Client: The target is the uncharacterized protein PA3808 from Pseudomonas aeruginosa: MSLKWTDVLEIAIQLDESKPEVDPRYVNFVDLRRWVVELPEFSDDPQRSGEKVLEAIQAAWIEERD

The starting design is an antibody Fv: VH: EVQLVESGGGLVQPGRSLRLSCTASGFTYEKNYTDWVRQAPGKGLEWVAEIFKYKDFSHTEYAESVKGRFTISRDDSKSIVYLQMNSLRTEDTALYYCTRTDIEINLSGPPYRFFVWGKGTTVTVSS VL: DIQMTQSPSSVSASVGDRVTITCRASQSISHRLNWYQQKPGKAPKLLIYKASKLASGVPSRFSGSGSGTDFTLTISSLQPEDFASYFCQQRRSYPRTFGGGTKVEME

Predicted starting complex, target first:
Amino acid sequence: MSLKWTDVLEIAIQLDESKPEVDPRYVNFVDLRRWVVELPEFSDDPQRSGEKVLEAIQAAWIEERD
Amino acid sequence: EVQLVESGGGLVQPGRSLRLSCTASGFTYEKNYTDWVRQAPGKGLEWVAEIFKYKDFSHTEYAESVKGRFTISRDDSKSIVYLQMNSLRTEDTALYYCTRTDIEINLSGPPYRFFVWGKGTTVTVSS
Amino acid sequence: DIQMTQSPSSVSASVGDRVTITCRASQSISHRLNWYQQKPGKAPKLLIYKASKLASGVPSRFSGSGSGTDFTLTISSLQPEDFASYFCQQRRSYPRTFGGGTKVEME
């Protein structure tokens, strides 16, 4: 499995599963970007993360944790 | 709340195209999923495609059986989600539903969700 | 693809009976499972999302349980309007696969 920044729902699921202690409502985007890039199957350009995609990831993670 | 009405179905020959429309009315939230699900006569449910939206972000996914032939898209100004179906085959014959999940993200409380299905539109592909 | 195996394919039951339907996923989907009800000639209706959460307006006689690979839908006391087909669907990954369905019919 190969994760790109646009795989927002899959990224959110993997963050939710790997970081149960983190409250996604209060993540900062520096930490969020780093955690996405560190996902084992992440294989996209680390610099291609804009605020738009990070906001979508956060929103999807909030939905997943609910 | 949101209501969904599908249109655009019909009888076509194999190899032809159809465009289905899923028209939403009522409130829409910034975060939503719209899926196309089909049901062949006397058969179960088969997921076809999804468009996910959060604000200006969107992402599409397709069932393997329709990749390269079908395209899901949307026109937010008209509150319509389309399914463009090219190179239709007899096995695409089914009742096509659109279904939608709208989510209100709320930082001070739990998210609120709406779920809705349309009544479906029939696609028959026959020579 | 994650395959969803639903059982039984049909069940004959009477009003007042407790009915249990199961779904098994070919790999873990954690709690990312929906249950739908479909009556003949009508669109499906969502009953349960995230394995155990009741959708708005769904009677409390419906309940869902399970996580990982094994899931159940329970109707605690079957009512006349509950004779229908029931489908599970996983939403862990694409494609969003459905189970084969269970028809609950009058004995």

How does it sit?

Consultant: All structures and outcomes here are computed; none is measured. Numbering runs sequentially along each chain, and binder residues are marked heavy or light. CDR-H2 aromatics cover the target's Val8, Leu9, Val53 and Ala56, while CDR-H3 reaches its Arg25, Ile62 and Glu63. Basic side chains from both chains meet the target's acidic Glu10, Glu17, Glu63, Glu64 and Asp66. This design is our initial template, meaning the best so far.

Client: The first candidate is heavy Phe57Glu + heavy Leu107Trp + heavy Gly109Gln + light Arg32Trp. On the target, the phenylalanine covers Thr6, Val8, Val53 and Ala56, the leucine and glycine meet Arg25, and the arginine pairs with Glu17 and Glu64. Gain, loss or no change?

Consultant: A large predicted loss, with no reliable pose. Putting charge on a hydrophobic patch while removing salt bridges may be responsible.

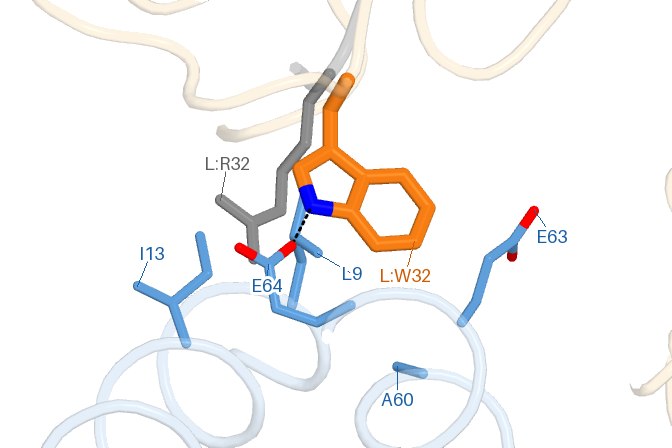
Light Arg32Trp (old side chain gray, new orange) with target Leu9, Ile13, Glu63 and Glu64 (blue), the template overlaid on the new pose. Only one of the repeated predictions is pictured each time, with dashes for its possible hydrogen bonds; some don't hold up in repeat predictions, and the text doesn't count them.

Client: Heavy Arg113 pairs with target Asp66 and hydrogen-bonds to the backbone of target Glu63. Is binding enhanced by heavy Arg113Ala?

Consultant: No, predicted binding is diminished. Alanine keeps neither contact, and light Lys50 loses backbone hydrogen bonds, though it gains a salt bridge. The arginine probably anchors the target's acidic end.

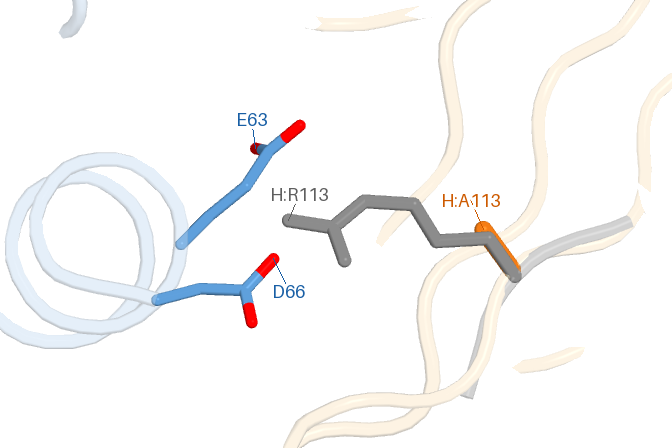
Heavy Arg113Ala with target Glu63 and Asp66.

Client: Take heavy Tyr54Phe + heavy Pro111Tyr + light Arg32Leu + light Tyr94Val. Respectively, the originals touch the target's helix around Ala56, its Asp66, its Glu17 and Glu64, and marginally its Leu9. Does this bind less well than the template?

Consultant: Yes, far less well in the prediction. Its placement is too uncertain for contacts to explain why.

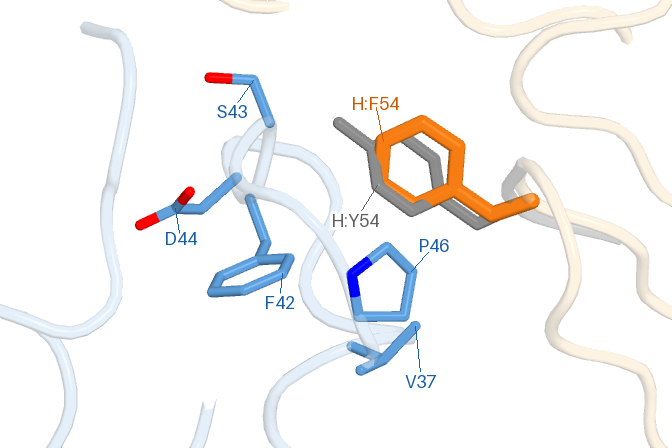
Heavy Tyr54Phe with target Val37, Phe42 and Asp44, the template overlaid on the new pose.

Client: In heavy Lys31Asn + heavy His59Ser + heavy Pro110Tyr + light Arg32Tyr, the lysine and arginine being replaced pair with target glutamates, the histidine bonds to target Thr6, and the proline grazes target Arg25 and Asp66. Is this a poorer binder?

Consultant: Yes, it is predicted to be poorer. Light Tyr32 hydrogen-bonds to target Asp16, but the other new residues make little contact, and heavy Tyr33 disengages. Lost salt bridges plausibly contribute.

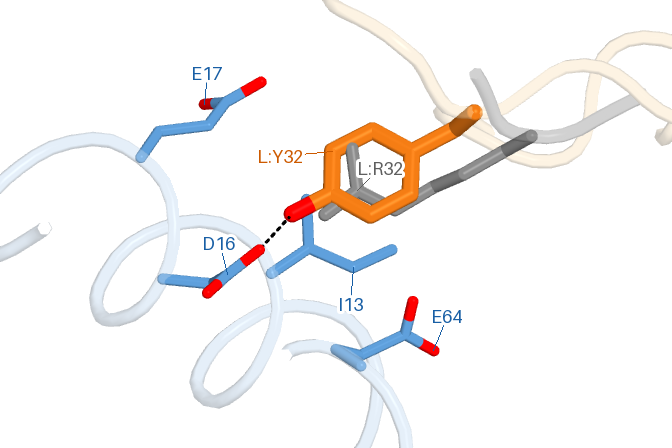
Light Arg32Tyr with target Ile13, Asp16, Glu17 and Glu64.

Client: Heavy Tyr33His + heavy Asp56Glu + light Arg32Phe + light Lys53Tyr replaces residues touching, respectively, the target's Leu9 and Glu63, its Lys52, its Glu17 and Glu64, and faintly its Asp66. Would it bind less well?

Consultant: Yes, it is expected to bind far less well. No dependable pose emerges, so the cause stays unresolved.

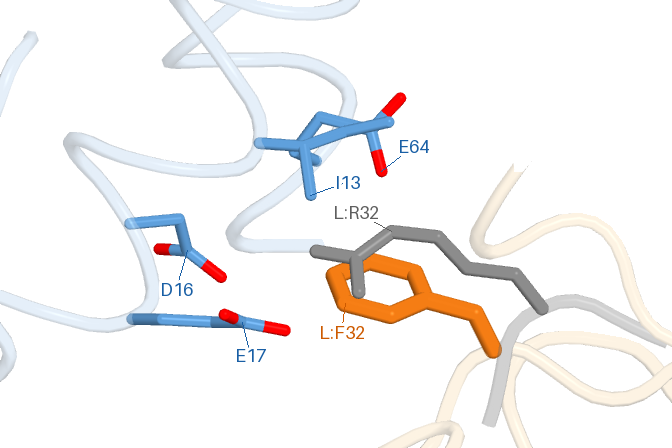
Light Arg32Phe with target Ile13, Asp16, Glu17 and Glu64.

Client: Heavy Tyr112 has no lasting contact, and light Tyr94 brushes target Leu9. Gain, loss or no change from heavy Tyr112Thr + light Tyr94Arg?

Consultant: No appreciable change is predicted, so the template stays. Light Arg94 pairs with target Asp7, perhaps offset by heavy Leu107 leaving target Arg25.

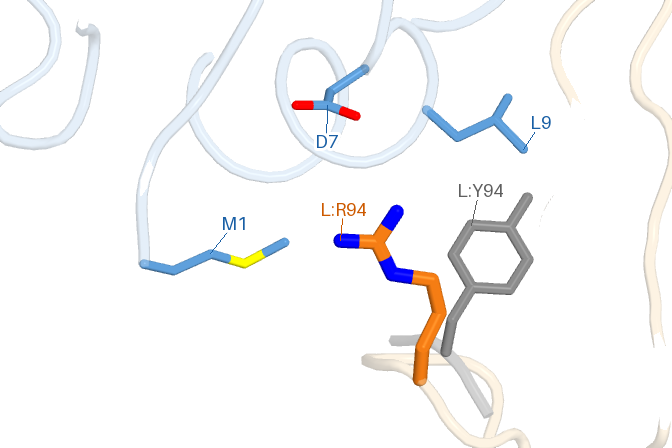
Light Tyr94Arg with target Met1, Asp7 and Leu9.

Client: Light Arg32 lies against target Ile13 while bridging to Glu17 and Glu64. Is binding enhanced by light Arg32Leu alone?

Consultant: No, predicted binding is probably diminished. Leucine keeps the Ile13 contact but cannot form salt bridges, suggesting that charge matters here.

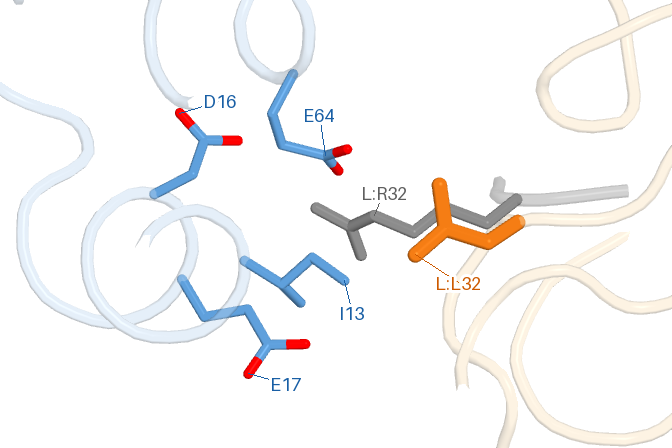
Light Arg32Leu with target Ile13, Asp16, Glu17 and Glu64.

Client: Heavy Lys31 touches target Ala59 and pairs with Glu63; heavy Asp56 rests against target Lys52. Does heavy Lys31Leu + heavy Asp56Glu bind less well?

Consultant: No, it is predicted to bind better, and becomes the template. Leucine lies against Ala59 and Glu63, while the longer glutamate forms a salt bridge with Lys52. Either substitution could supply the gain.

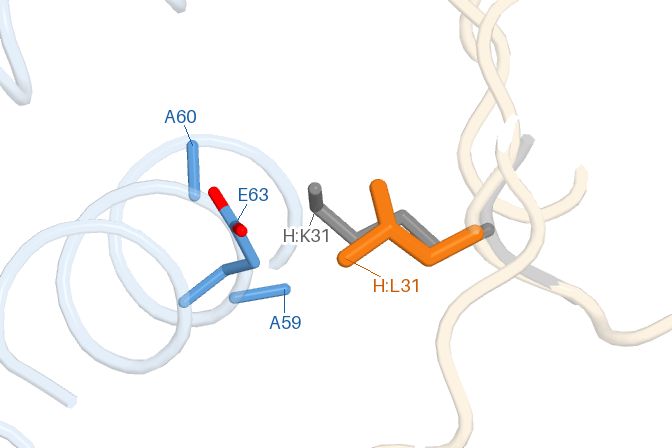
Heavy Lys31Leu with target Ala59, Ala60 and Glu63.

Client: Heavy Lys55 only skims target Glu55. Is the heavy Lys55Asn candidate a poorer binder?

Consultant: No, it is computed to be equivalent, and is not kept. Asparagine makes no stable contact, but there is apparently little to lose.

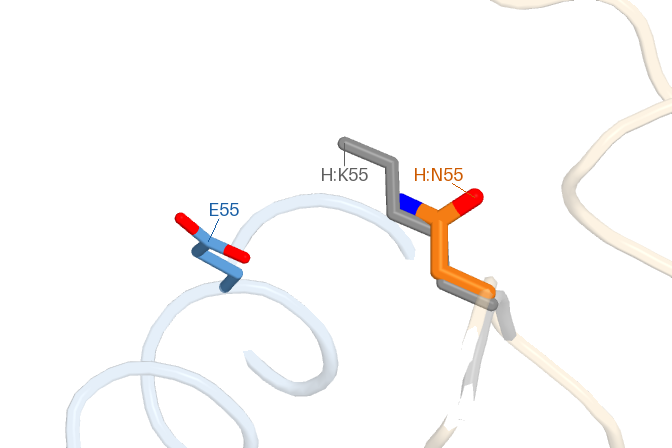
Heavy Lys55Asn with target Glu55.

Client: Heavy Phe52 covers target Val8 and Leu9. Would heavy Phe52Leu bind less well?

Consultant: No, about as well in the prediction, leaving the template unchanged. Leucine covers the same pair, so a ring seems unnecessary.

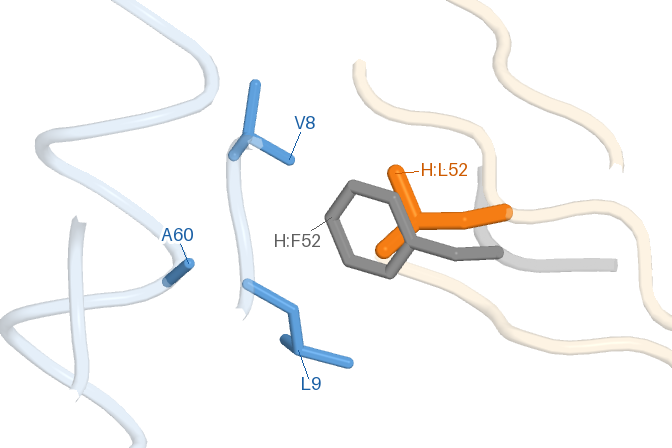
Heavy Phe52Leu with target Val8, Leu9 and Ala60.

Client: Consider heavy Glu56Trp + heavy Phe57Tyr + heavy Ile105Phe + light Arg32His. On the target, the glutamate pairs with Lys52, the phenylalanine covers the Val8 patch, the isoleucine meets Ile62 and Glu63, and the arginine pairs with Asp16, Glu17 and Glu64. Gain, loss or no change?

Consultant: A predicted loss. Tryptophan lies against Lys52 and Glu55, tyrosine bonds to Thr6's backbone, phenylalanine meets Ala59 and Ile62, and histidine bonds to Glu64. These target contacts apparently cannot replace the salt bridges.

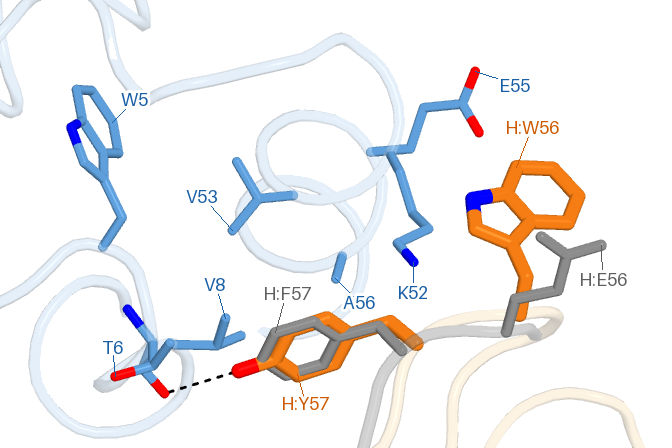
Heavy Phe57Tyr + heavy Glu56Trp with target Thr6, Val8, Lys52 and Glu55.

Client: Returning to the ring over target Val8 and Leu9, is binding enhanced by heavy Phe52Tyr?

Consultant: No, modelled binding is essentially unaltered, and the template stands. Tyrosine keeps only Leu9; a new salt bridge from heavy Lys55 to target Glu55 may compensate.

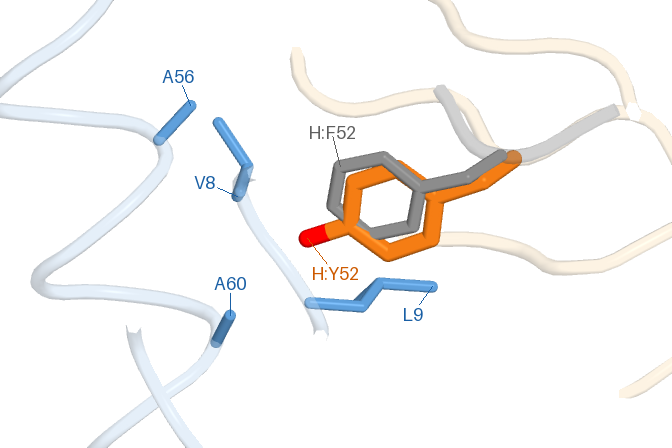
Heavy Phe52Tyr with target Val8, Leu9, Ala56 and Ala60.

Client: Light Arg92 touches target Ile13 and pairs with Glu10 and Glu17; light Arg96 grazes target Leu9. Does light Arg92Lys + light Arg96Ile bind less well?

Consultant: No, just as well by prediction, though it is not adopted. Lysine retains Ile13 and the Glu17 bridge, which may suffice, while isoleucine makes no lasting contact.

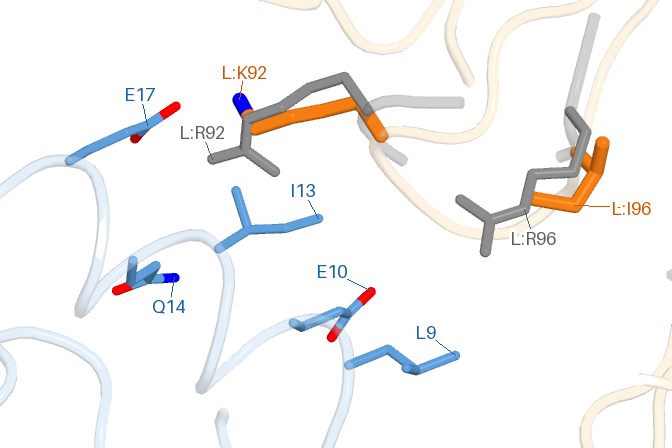
Light Arg92Lys + light Arg96Ile with target Leu9, Glu10, Ile13 and Glu17.

Client: Next is heavy Tyr54Phe + heavy Pro111Leu + light Arg32Ile + light Arg92Met. The tyrosine lies near target Ala56, the proline against target Asp66, and both arginines engage acids around target Ile13. Is it a poorer binder?

Consultant: Yes, far poorer in the prediction, without a trustworthy pose. Removing both positive charges facing that acidic surface is a plausible cause.

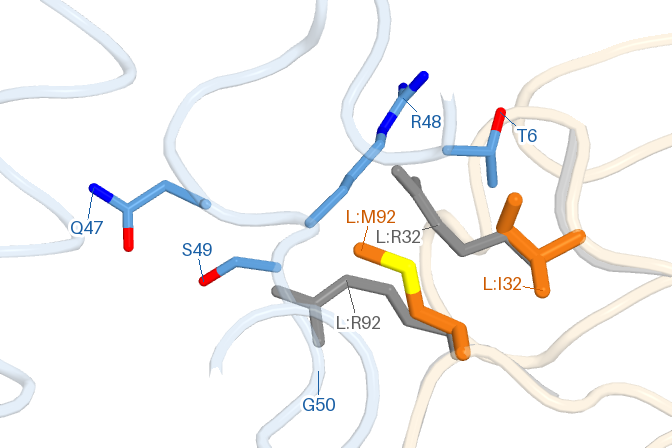
Light Arg92Met + light Arg32Ile with target Thr6, Gln47 and Arg48, the template overlaid on the new pose.

Client: Heavy Tyr54 rests on target Glu55, Ala56 and Ala59. Would heavy Tyr54Leu bind less well?

Consultant: No, it is expected to bind slightly better, and becomes the template. Leucine contacts target Ala56 and Ala60, whose small nonpolar side chains probably suit it.

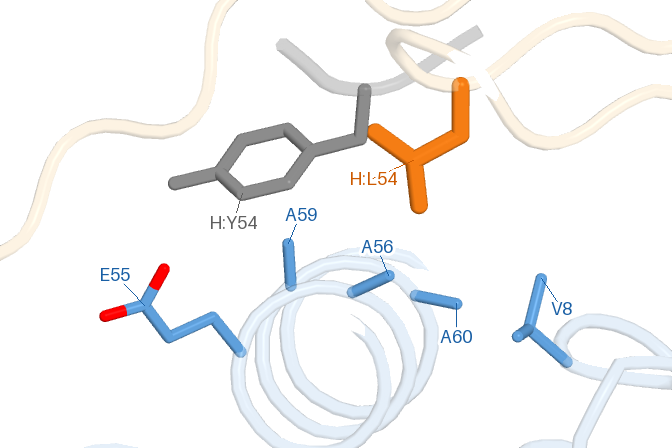
Heavy Tyr54Leu with target Glu55, Ala56, Ala59 and Ala60.

Client: Now heavy Phe52Leu + heavy Leu54Tyr + heavy Asn106Pro + heavy Tyr112Arg. On the target, the phenylalanine covers Val8 and Leu9, the leucine meets Ala56 and Ala60, and the asparagine's backbone bonds to Arg25; the tyrosine holds nothing. Gain, loss or no change?

Consultant: A slight predicted gain, making this the template. Heavy Leu52 and Pro106 preserve their predecessors' contacts, heavy Tyr54 regains its earlier ones, and heavy Arg112 stays unengaged. Proline may stiffen the loop, or added positive charge may suit this acidic target, but neither effect is isolated.

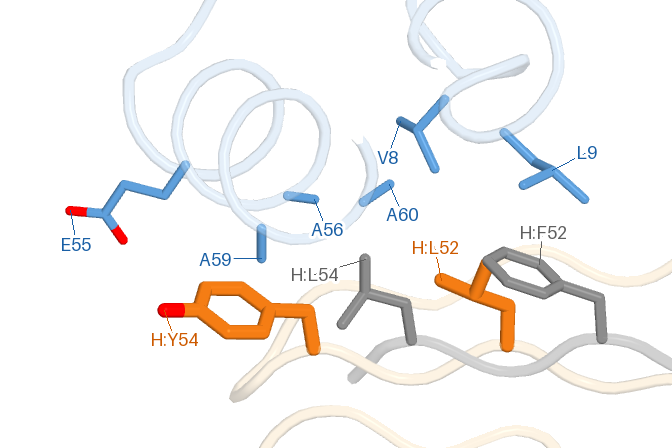
Heavy Leu54Tyr + heavy Phe52Leu with target Val8, Leu9, Ala56 and Ala59.

Client: In heavy Ile103Lys + heavy Arg113Thr + light Lys53Met + light Tyr94Val, the outgoing isoleucine touches target Glu63, the arginine pairs with Glu63 and Asp66, the lysine with Asp66, and the tyrosine brushes Leu9. Is binding enhanced?

Consultant: No, predicted binding is greatly diminished. Heavy Lys103 pairs with target Glu63, but the other replacements scarcely reach the target. Losing the Asp66 bridges likely contributes.

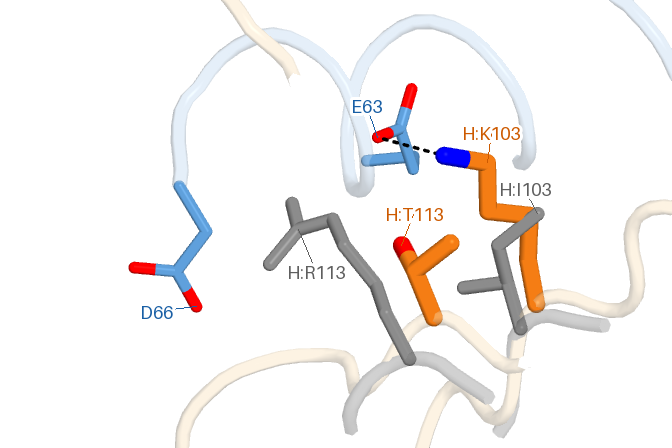
Heavy Arg113Thr + heavy Ile103Lys with target Glu63 and Asp66.

Client: Heavy Tyr33 now only grazes target Leu9. Does heavy Tyr33Trp bind less well?

Consultant: No, just as well as modelled, so the template holds. Tryptophan merely skims target Leu9 and Glu63, apparently making little use of its larger ring.

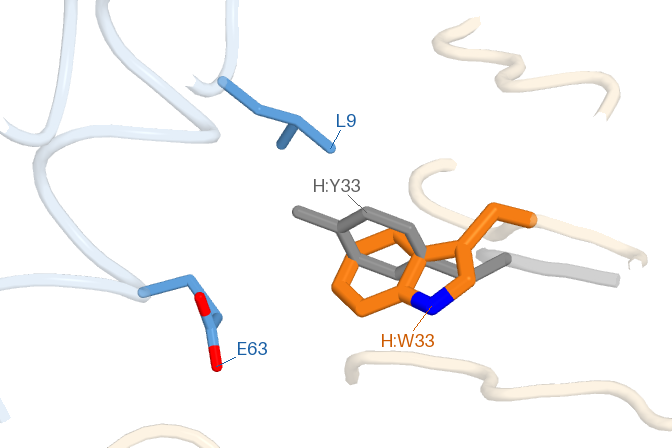
Heavy Tyr33Trp with target Leu9 and Glu63.

Client: Take heavy Asn32Ser + heavy Ile105Leu + heavy Pro106Ser + light Ser30Gly. The asparagine has no stable contact, the isoleucine covers target Ala59 and Ile62, the proline's backbone bonds to target Arg25, and the serine brushes target Glu17. Is it a poorer binder?

Consultant: No, it is predicted to be equivalent, and is not kept. Heavy Leu105 and Ser106 preserve those contacts, probably explaining the tolerance; the other two hold nothing.

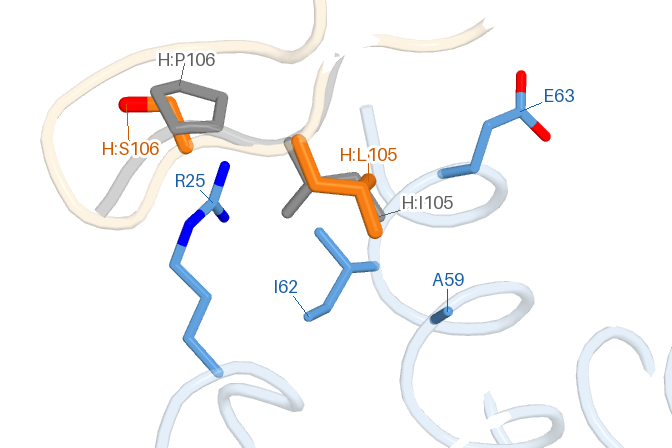
Heavy Ile105Leu + heavy Pro106Ser with target Arg25, Ala59 and Ile62.

Client: Which design is best overall?

Consultant: The one carrying heavy-chain Lys31Leu + Phe52Leu + Asp56Glu + Asn106Pro + Tyr112Arg, with the light chain unchanged. It is predicted to bind far better than the start, with a confidently modelled interface: VH: EVQLVESGGGLVQPGRSLRLSCTASGFTYELNYTDWVRQAPGKGLEWVAEILKYKEFSHTEYAESVKGRFTISRDDSKSIVYLQMNSLRTEDTALYYCTRTDIEIPLSGPPRRFFVWGKGTTVTVSS VL: DIQMTQSPSSVSASVGDRVTITCRASQSISHRLNWYQQKPGKAPKLLIYKASKLASGVPSRFSGSGSGTDFTLTISSLQPEDFASYFCQQRRSYPRTFGGGTKVEME

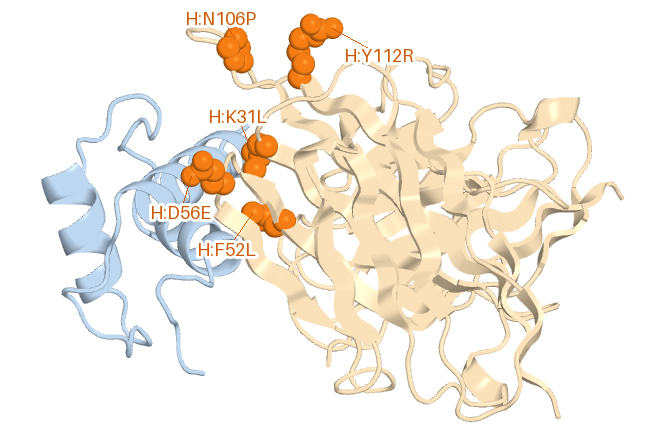
The final complex, target pale blue and binder pale orange, with side chains that differ from the start as orange spheres.

Client: What does this target want from a binder?

Consultant: The predictions favor nonpolar packing flanked by complementary charges. Heavy Phe57 and leucine or an aromatic at heavy 52 cover the target's Val8 and Leu9 region. Leucine or tyrosine at heavy 54 suits the helix alanines, and isoleucine or leucine at heavy 105 fits target Ile62. Heavy Leu31 and Glu56 are favored as a pair. CDR-H3 holds target Arg25 through its backbone, which may be why heavy 106 tolerates different side chains.

For the target's acids, the predictions favor keeping heavy Arg113, light Arg32, light Lys50 and Lys53, and a basic residue at light 92, though only the first two are changed in isolation. They argue against trading those salt bridges for neutral bulk, shortening heavy Arg113 or, less certainly, placing a charge at heavy 57.